User: The target is a DUF2750 domain-containing protein from Rhizobiaceae, and the binder is a nanobody.

Target sequence: MSLVAAHTHAFFNEVTQSGFVWTIRDEAGFPTSTNQSNEAAMPFWSSEIRARRIVDQVPAYRGFIPHKLPVEVFLDRWLQGLEQDNVRVGINWSGVRATGFDIAPADVRRRLHSASTR

Starting nanobody: EVQLVESGGGLVQPGGSLRLSCAASGFDVGYSSMYWVRQAPGKGLEWVSEITGYDDTTKYPDSVKGRFTISRDNAKNTLYLQMNSLRPEDTAVYYCAKGPFFGSGGDIQYRGQGTLVTVSS

Folding the sequences together gives this model.
């Protein structure tokens, strides 16, 4: 299993266990990243520690702070809003370049439901 | 297609009240940041209210804080601005505007045609 695949697997397990999802923000709001195909993603982490590592080691995110969401708010409101805006969910981005998988909101919803029914 | 249609403007005396409406189509107001902005004659655009898409936080500049209230009715897909204690300085064309779900600070994607509010004796 690749490192990115392991981080993705951990996201769904850890969120199901804790009931929380983390993103980051500053005074201006929440960051997004756009790839070369003009696809936007917003990053989320399955723990505060994962989010703090990114704000500590990635210069572009210096000055952001972790933002905690109950998984119910994430599922019921944020995934729908991101879907309306055609913004993908960045899953447990890691490393100094903050790389990882970006998954469509509908697929994230489906996989969180699958993990919760184990 | 995104459309925003403002209504409810008119002539009102100082100290009076008006409620502006913005009928939206082509998107769900409940999952967008929404704004009211205004343009007084011969002036630039001024932000006057915001409601966030992600948690319904409302924000106002000091010039209108305590007098204006932004709200929305998601079932009617409509944004409102309740304006109380109106002053002659509030005379402007008022525009409804749409931003993204996670937007704040006036990241406007679409703006309506506006409705005129005149506050005069």
């Amino acid at each position: 299993m690749s490192l990115v695949a392991a981080h993705t697997h951990a996201f769904f397990n850890e969120v199901t266990q804790s009931g929380f999802v983390w993103t980051i923000r500053d005074e201006a709001g929440f960051p997004t990243s756009t790839n070369q195909s003009n696809e936007a993603a917003m990053p989320f982490w399955s723990s505060e520690i994962r989010a703090r590592r990114i704000v500590d080691q990635v210069p572009a995110y210096r000055g952001f702070i972790p933002h905690k969401l109950p998984v119910e708010v994430f599922l019921d409101r944020w995934l729908q809003g991101l879907e309306q805006d055609n913004v993908r969910v960045g899953i447990n981005w890691s490393g100094v370049r903050a790389t990882g998988f970006d998954i469509a909101p509908a697929d994230v919803r489906r996989r969180l439901h699958s993990a919760s029914t184990r | 297609e995104v459309q925003l249609v403002e209504s409810g403007g008119g002539l009102v005396q100082p100290g009076g009240s008006l409620r502006l409406s913005c009928a939206a189509s082509g998107f769900d107001v409940g999952y967008s940041s929404m704004y009211w902005v205004r343009q007084a004659p011969g002036k630039g655009l001024e932000w006057v209210s915001e409601i966030t898409g992600y948690d319904d936080t409302t924000k106002y500049p000091d010039s209108v804080k305590g007098r204006f209230t932004i709200s929305r009715d998601n079932a009617k897909n409509t944004l409102y601005l309740q304006m109380n204690s109106l002053r002659p300085e509030d005379t402007a064309v008022y525009y409804c505007a749409k931003g993204p779900f996670f937007g704040s600070g006036g990241d406007i994607q679409y703006r309506g045609q506006g409705t005129l509010v005149t506050v005069s004796s």

Where do they meet?

Reply: The target's site combines a helical stretch from Asp76 to Asp85 with nearby loop residues, including Ala28, Phe30, Thr32 and Val87, and strand residues Arg25 and Met42. Numbering runs sequentially along each chain, not by an antibody scheme. The nanobody's CDR1 loop lies against the helix, while CDR2 and CDR3 reach both helix and loops. Every structure and binding effect here is computed, not measured.

User: Call the best nanobody so far the parent. What do the mutations S32A and D107N do to the start?

Reply: This candidate is predicted to bind better and becomes the parent. In CDR1, Ala32 gives up serine's hydrogen bond to target Gln84, while CDR3 position 107 makes no lasting contact either way. Binder Phe102 and Ser104 gain backbone-to-backbone hydrogen bonds with target Phe30 and Ala28, which may outweigh some lost helix contacts.

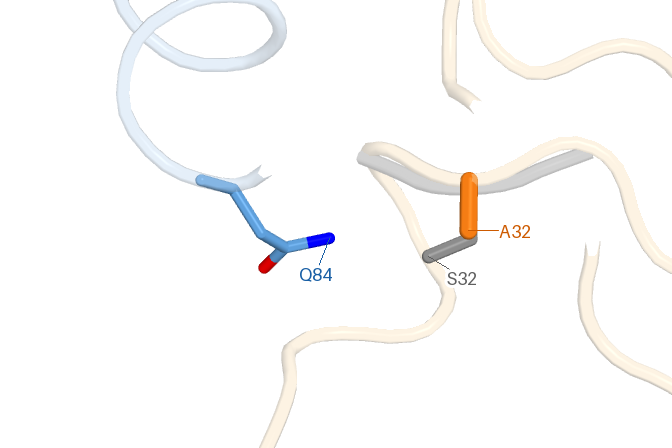
S32A beside target Gln84, with the old side chain gray, the new one orange and the target blue. The close-ups each come from a single predicted structure, whose polar contacts are dashed; the description keeps to bonds found in a majority of the models.

User: What about Y31L, Y54Q and F101Q?

Reply: Predicted binding is worse. Binder Leu31 stops packing against target Arg77, Gln54 in CDR2 loses the hydrogen bond to target Arg25, and Gln101 in CDR3 trades packing on target Arg77 and Trp78 for hydrogen bonds to the helix backbone. Polar contacts may be poor compensation for nonpolar packing here.

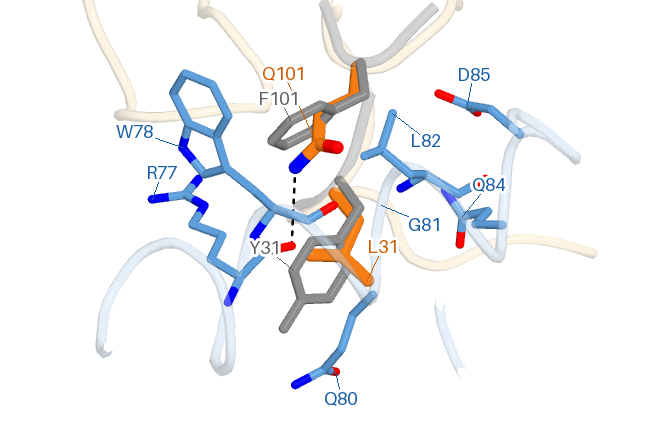
F101Q and Y31L with target Arg77, Trp78, Gln80 and Gly81.

User: And G53N with Y54H?

Reply: The candidate is predicted to bind far worse. In the parent, Gly53 makes a backbone hydrogen bond to target Arg77, and Tyr54 rests on target Phe30 and Trp78. The new complex cannot be placed reliably, so the cause is uncertain.

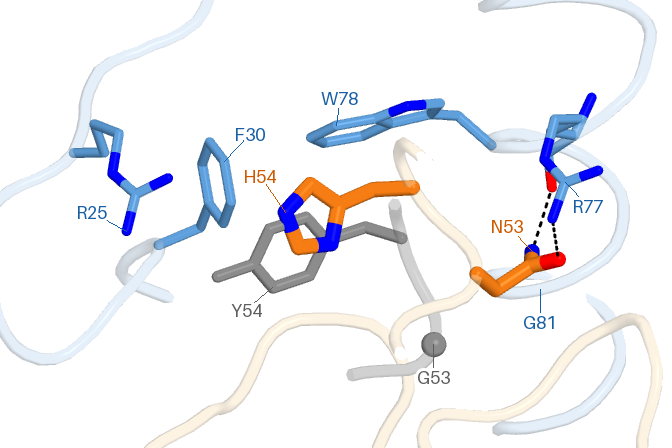
Y54H and G53N with target Arg25, Phe30, Arg77 and Trp78.

User: How do D28I, A32S and T52N fare?

Reply: They are predicted to make binding worse. Binder Ile28 keeps the backbone bond to target Gln84, and position 52 still only grazes target Arg77. Binder Ser32 regains its bond to Gln84, but CDR3 loses its backbone pairing with target Phe30 and Ala28. That pairing is also absent from the start, hinting that alanine at 32 favors it.

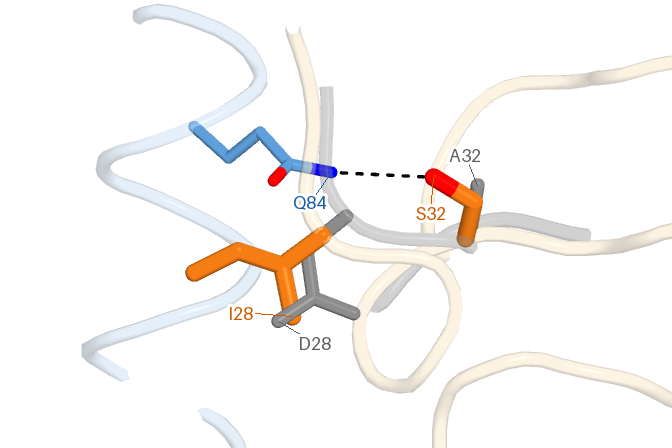
D28I and A32S beside target Gln84.

User: What happens with D28T and Y31V?

Reply: Predicted binding is about the same, so the parent stays. Both positions keep their backbone bonds to target Gln84. Valine loses tyrosine's packing on target Arg77 but still covers Gln80 and Gly81, suggesting that the ring is dispensable.

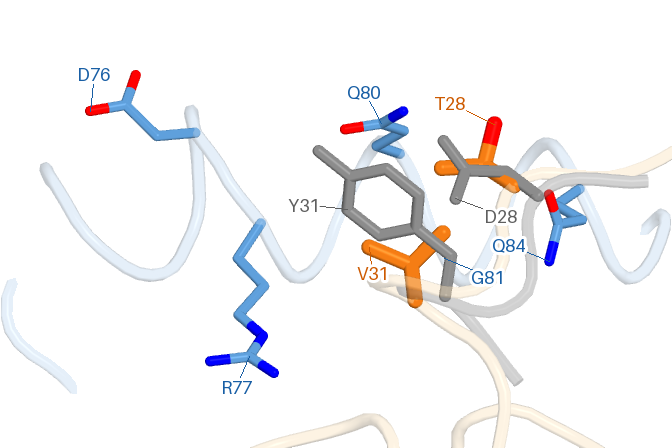
Y31V and D28T with target Arg77, Gln80, Gly81 and Gln84.

User: And G53D with F101Y?

Reply: This pair is predicted to bind far worse, with no dependable binding arrangement. The parent's Gly53 and Phe101 both sit against the target helix, where an added carboxylate or hydroxyl might be hard to accommodate.

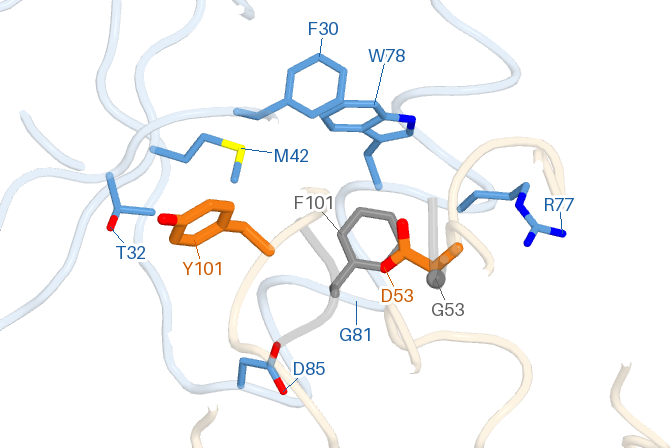
F101Y and G53D with target Arg77, Trp78, Gly81 and Asp85.

User: What about D55Y, F101I and F102L?

Reply: Much worse binding is predicted, and the new contacts cannot be trusted. The parent's Asp55 hardly reaches the target, whereas its Phe101 lies on the helix and its Phe102 meets target Phe30, Thr32, Met42 and Val87. Removing both rings plausibly leaves those surfaces poorly filled.

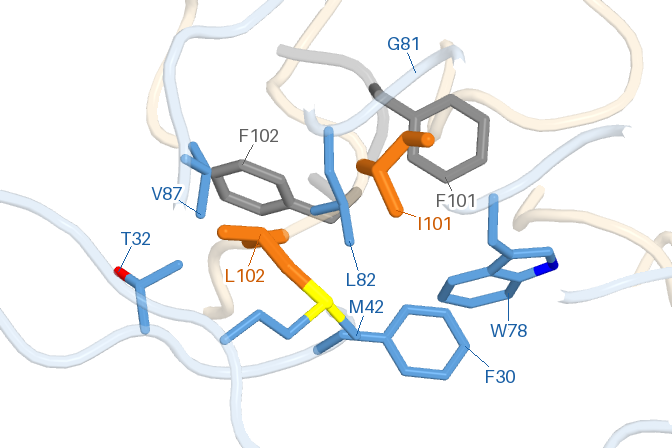
F102L and F101I with target Phe30, Met42, Trp78 and Val87.

User: How does G53A with Y54M compare?

Reply: It is predicted to bind far worse. Binder Ala53 keeps the backbone bond to target Arg77, and Met54 still lies on target Phe30 and Trp78, though the bond to Arg25 goes. Other losses include the salt bridge from binder Asp56 to target Arg77, so CDR2 may sit less well.

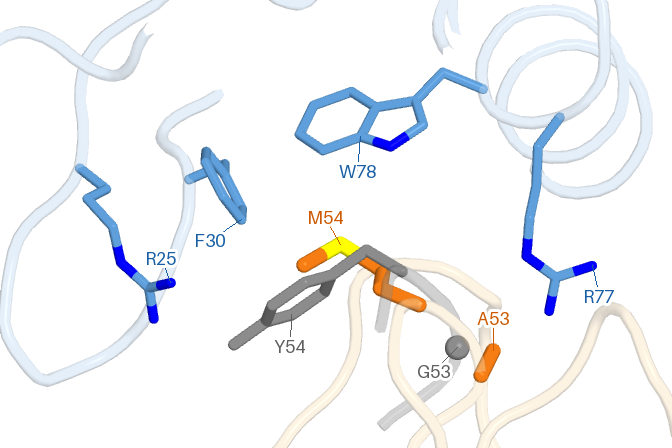
Y54M and G53A with target Arg25, Phe30, Arg77 and Trp78.

User: What do F102W and G103L do?

Reply: The candidate is predicted to bind better, and both mutations carry forward. Binder Trp102 keeps phenylalanine's contacts and extends to target Leu82 and Asp85, while Leu103 only brushes target Ala28 and Phe30. Binder Phe27 also settles against target Gln84. The larger indole probably fills this mostly nonpolar patch more fully, although the mutations are not tested apart.

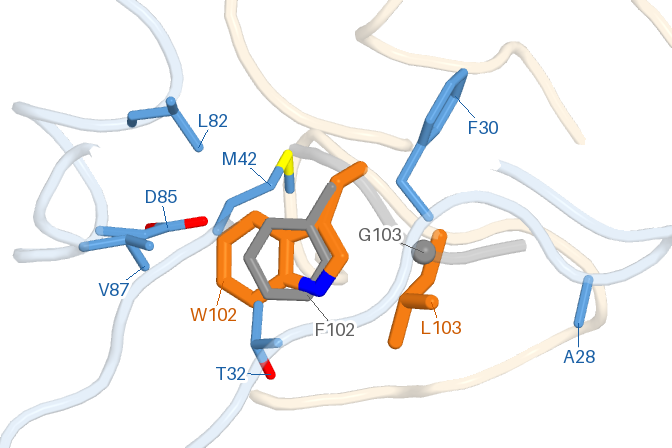
F102W and G103L with target Ala28, Phe30, Met42, Leu82 and Asp85.

User: And G53Y with Y54D?

Reply: Binding is predicted to be far worse, and no reliable complex emerges. Tyrosine may crowd the space beside target Arg77, while aspartate puts a charge where a ring had met target Phe30 and Trp78.

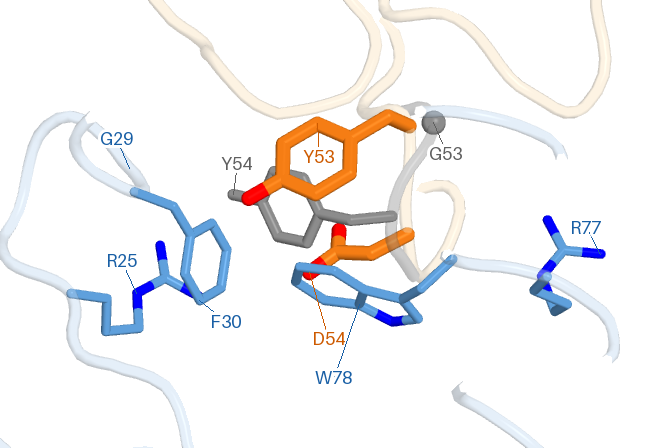
Y54D and G53Y with target Arg25, Phe30, Arg77 and Trp78.

User: What about Y31L with F101Y?

Reply: This candidate is predicted to bind much worse. Both positions stop packing against target Arg77, which also loses its salt bridge to binder Asp56 and its backbone bond with binder Tyr54. Position 101 no longer bonds to target Asp85 either. A loosened hold around Arg77 is a likely explanation.

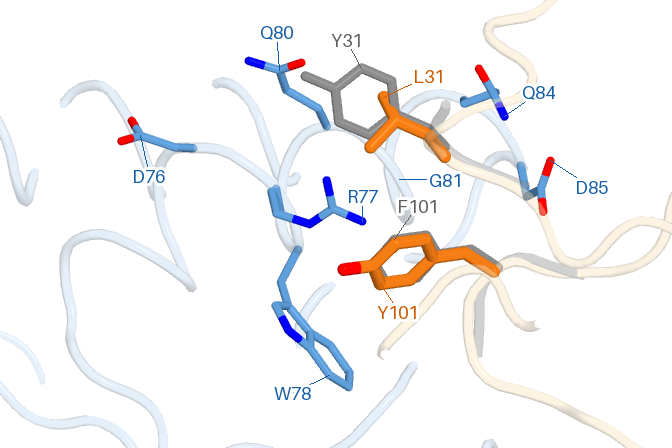
Y31L and F101Y with target Arg77, Trp78, Gln84 and Asp85.

User: How do D28L, G53W and Y54I fare?

Reply: The prediction is far worse binding. Binder Leu28 keeps its backbone bond to target Gln84. Binder Trp53 leans on target Arg77 and Trp78, and Ile54 on target Phe30 and Trp78, but their hydrogen bonds vanish, as does binder Asp56's salt bridge. Bulk at 53 may displace CDR2.

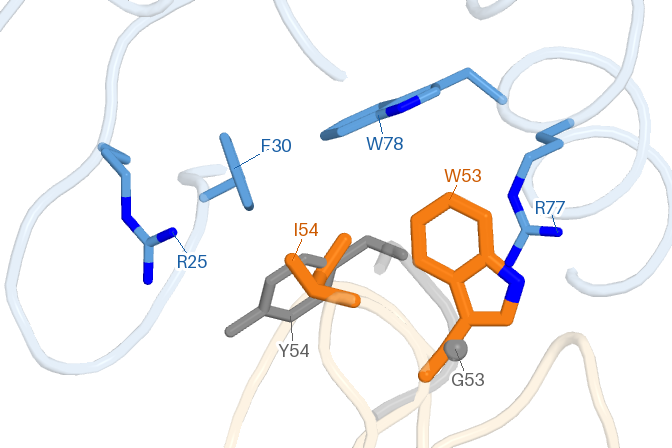
Y54I and G53W with target Arg25, Phe30, Arg77 and Trp78.

User: And F27R, L103Y and S104R?

Reply: Together they give a candidate predicted to bind far worse. Binder Arg27 still meets target Gln84, Tyr103 now packs against target Ala28, and Arg104 keeps the backbone pairing with that alanine. These contacts do not explain the drop.

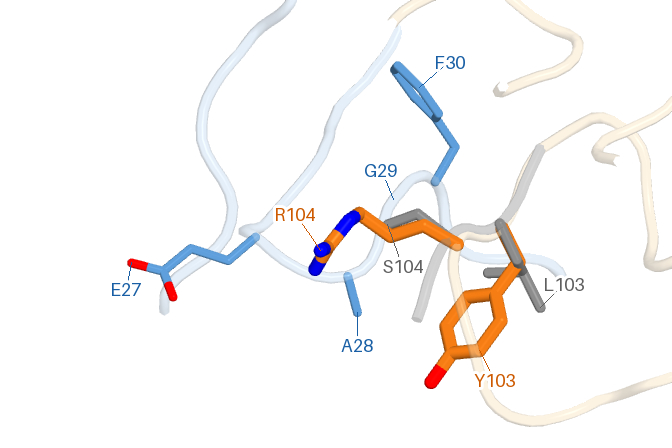
S104R and L103Y with target Glu27, Ala28, Gly29 and Phe30.

User: What happens with D28H and G30R?

Reply: Predicted binding is essentially unchanged, and the parent stays. Binder His28 retains the backbone bond to target Gln84, which needs no particular side chain. Binder Arg30 brings positive charge near target Arg77, and binder Tyr54 loses its backbone bond there, apparently at little net cost.

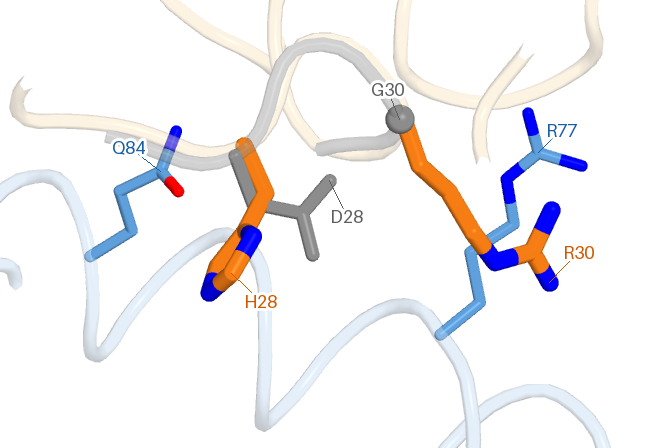
D28H and G30R with target Arg77 and Gln84.

User: What about Y31L with A32Y?

Reply: Far worse binding is predicted. Binder Tyr32 packs and hydrogen-bonds with target Gln84 and Asp85, but binder positions 27, 28 and 31 all lose their hold on Gln84. The large ring seems to gain its contacts by displacing the rest of CDR1.

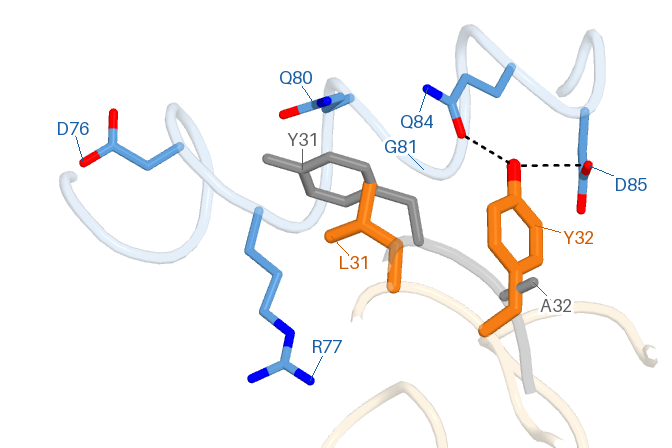
Y31L and A32Y with target Gln80, Gln84 and Asp85.

User: How do S33T, Y54W and F101L compare?

Reply: This candidate is predicted to bind better and takes over as parent. Binder Trp54 gives up the bond to target Arg25 but spreads across Gly29 as well as Phe30 and Trp78. Binder Leu101 preserves the packing on target Arg77, Trp78 and Gly81, without the backbone bond to Asp85. CDR1 position 33 has no persistent contact before or after, and binder Trp102 now reaches target Trp78. Broader nonpolar coverage may explain the gain, though no single mutation can take credit.

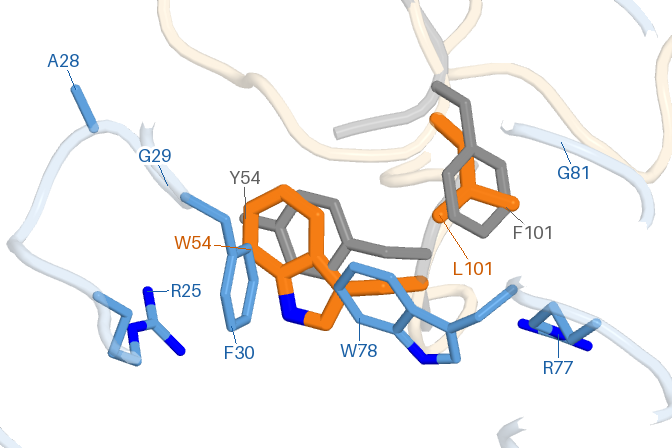
Y54W and F101L with target Gly29, Phe30, Arg77 and Trp78.

User: And Y31T with W54V?

Reply: That pair is predicted to bind much worse. Binder Thr31 adds a hydrogen bond to target Gln84, but Val54 holds only target Trp78, losing Gly29, Phe30 and the backbone bond to Arg77. Binder Trp102 also loses target Trp78. Valine is probably too small to span loop and helix.

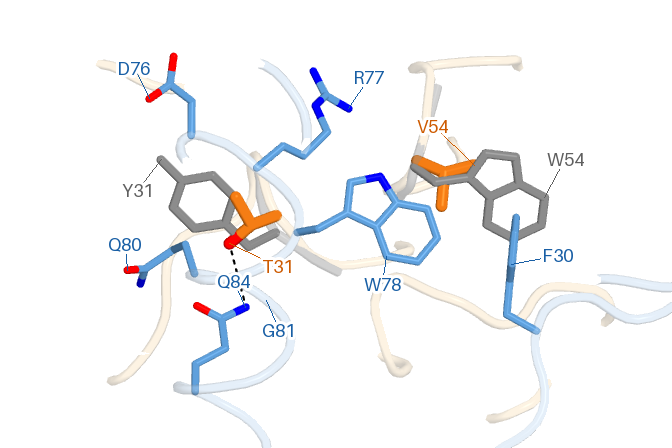
Y31T and W54V with target Phe30, Arg77, Trp78 and Gln84.

User: What do W54Y and W102F do?

Reply: The candidate is predicted to bind worse. Binder Tyr54 recovers the bond to target Arg25 but loses Gly29 and the backbone bond to Arg77, while binder Phe102 falls short of target Trp78 and Asp85. This supports the tryptophans as a pair without separating their contributions.

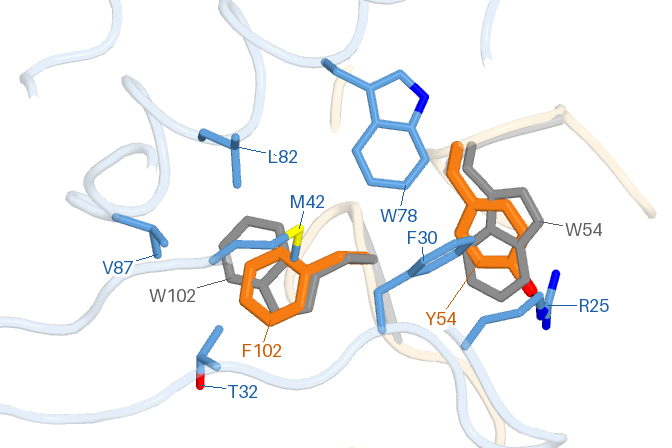
W102F and W54Y with target Arg25, Phe30, Met42 and Trp78.

User: Which candidate is best overall?

Reply: The one carrying S32A, S33T, Y54W, F101L, F102W, G103L and D107N. It is predicted to bind far better than the start, with a confidently modelled interface.

Its sequence: EVQLVESGGGLVQPGGSLRLSCAASGFDVGYATMYWVRQAPGKGLEWVSEITGWDDTTKYPDSVKGRFTISRDNAKNTLYLQMNSLRPEDTAVYYCAKGPLWLSGGNIQYRGQGTLVTVSS

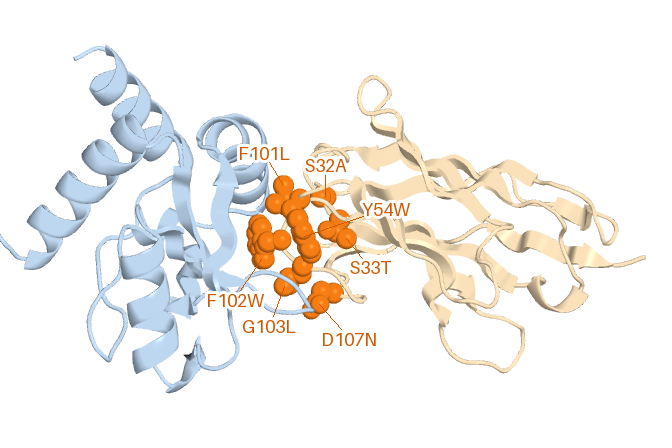
The whole final complex, with the target pale blue, the binder pale orange and side chains that differ from the start as orange spheres.

User: What does this target want from a binder?

Reply: The predictions favor large aromatic side chains at binder positions 54 and 102, with tryptophans covering target Phe30, Trp78 and their neighbors. At 101 they favor a nonpolar residue against the helix: leucine or phenylalanine fits, whereas glutamine, tyrosine and even isoleucine appear only in losing combinations.

Polar contacts surround that core. CDR3 pairs with the backbone of target Ala28 and Phe30, binder Asp56 forms a salt bridge with target Arg77, and binder Lys98 and Gln109 engage target Asp85. CDR1 holds target Gln84 through backbone bonds, with room for varied side chains at 28 and an apparent preference for alanine at 32.

The predictions argue against a small side chain at 54, a bulky one at 32, and added hydrogen bonds that cost existing packing. They also favor keeping binder Gly53: every candidate replacing it is predicted to bind far worse, although each carries other mutations too.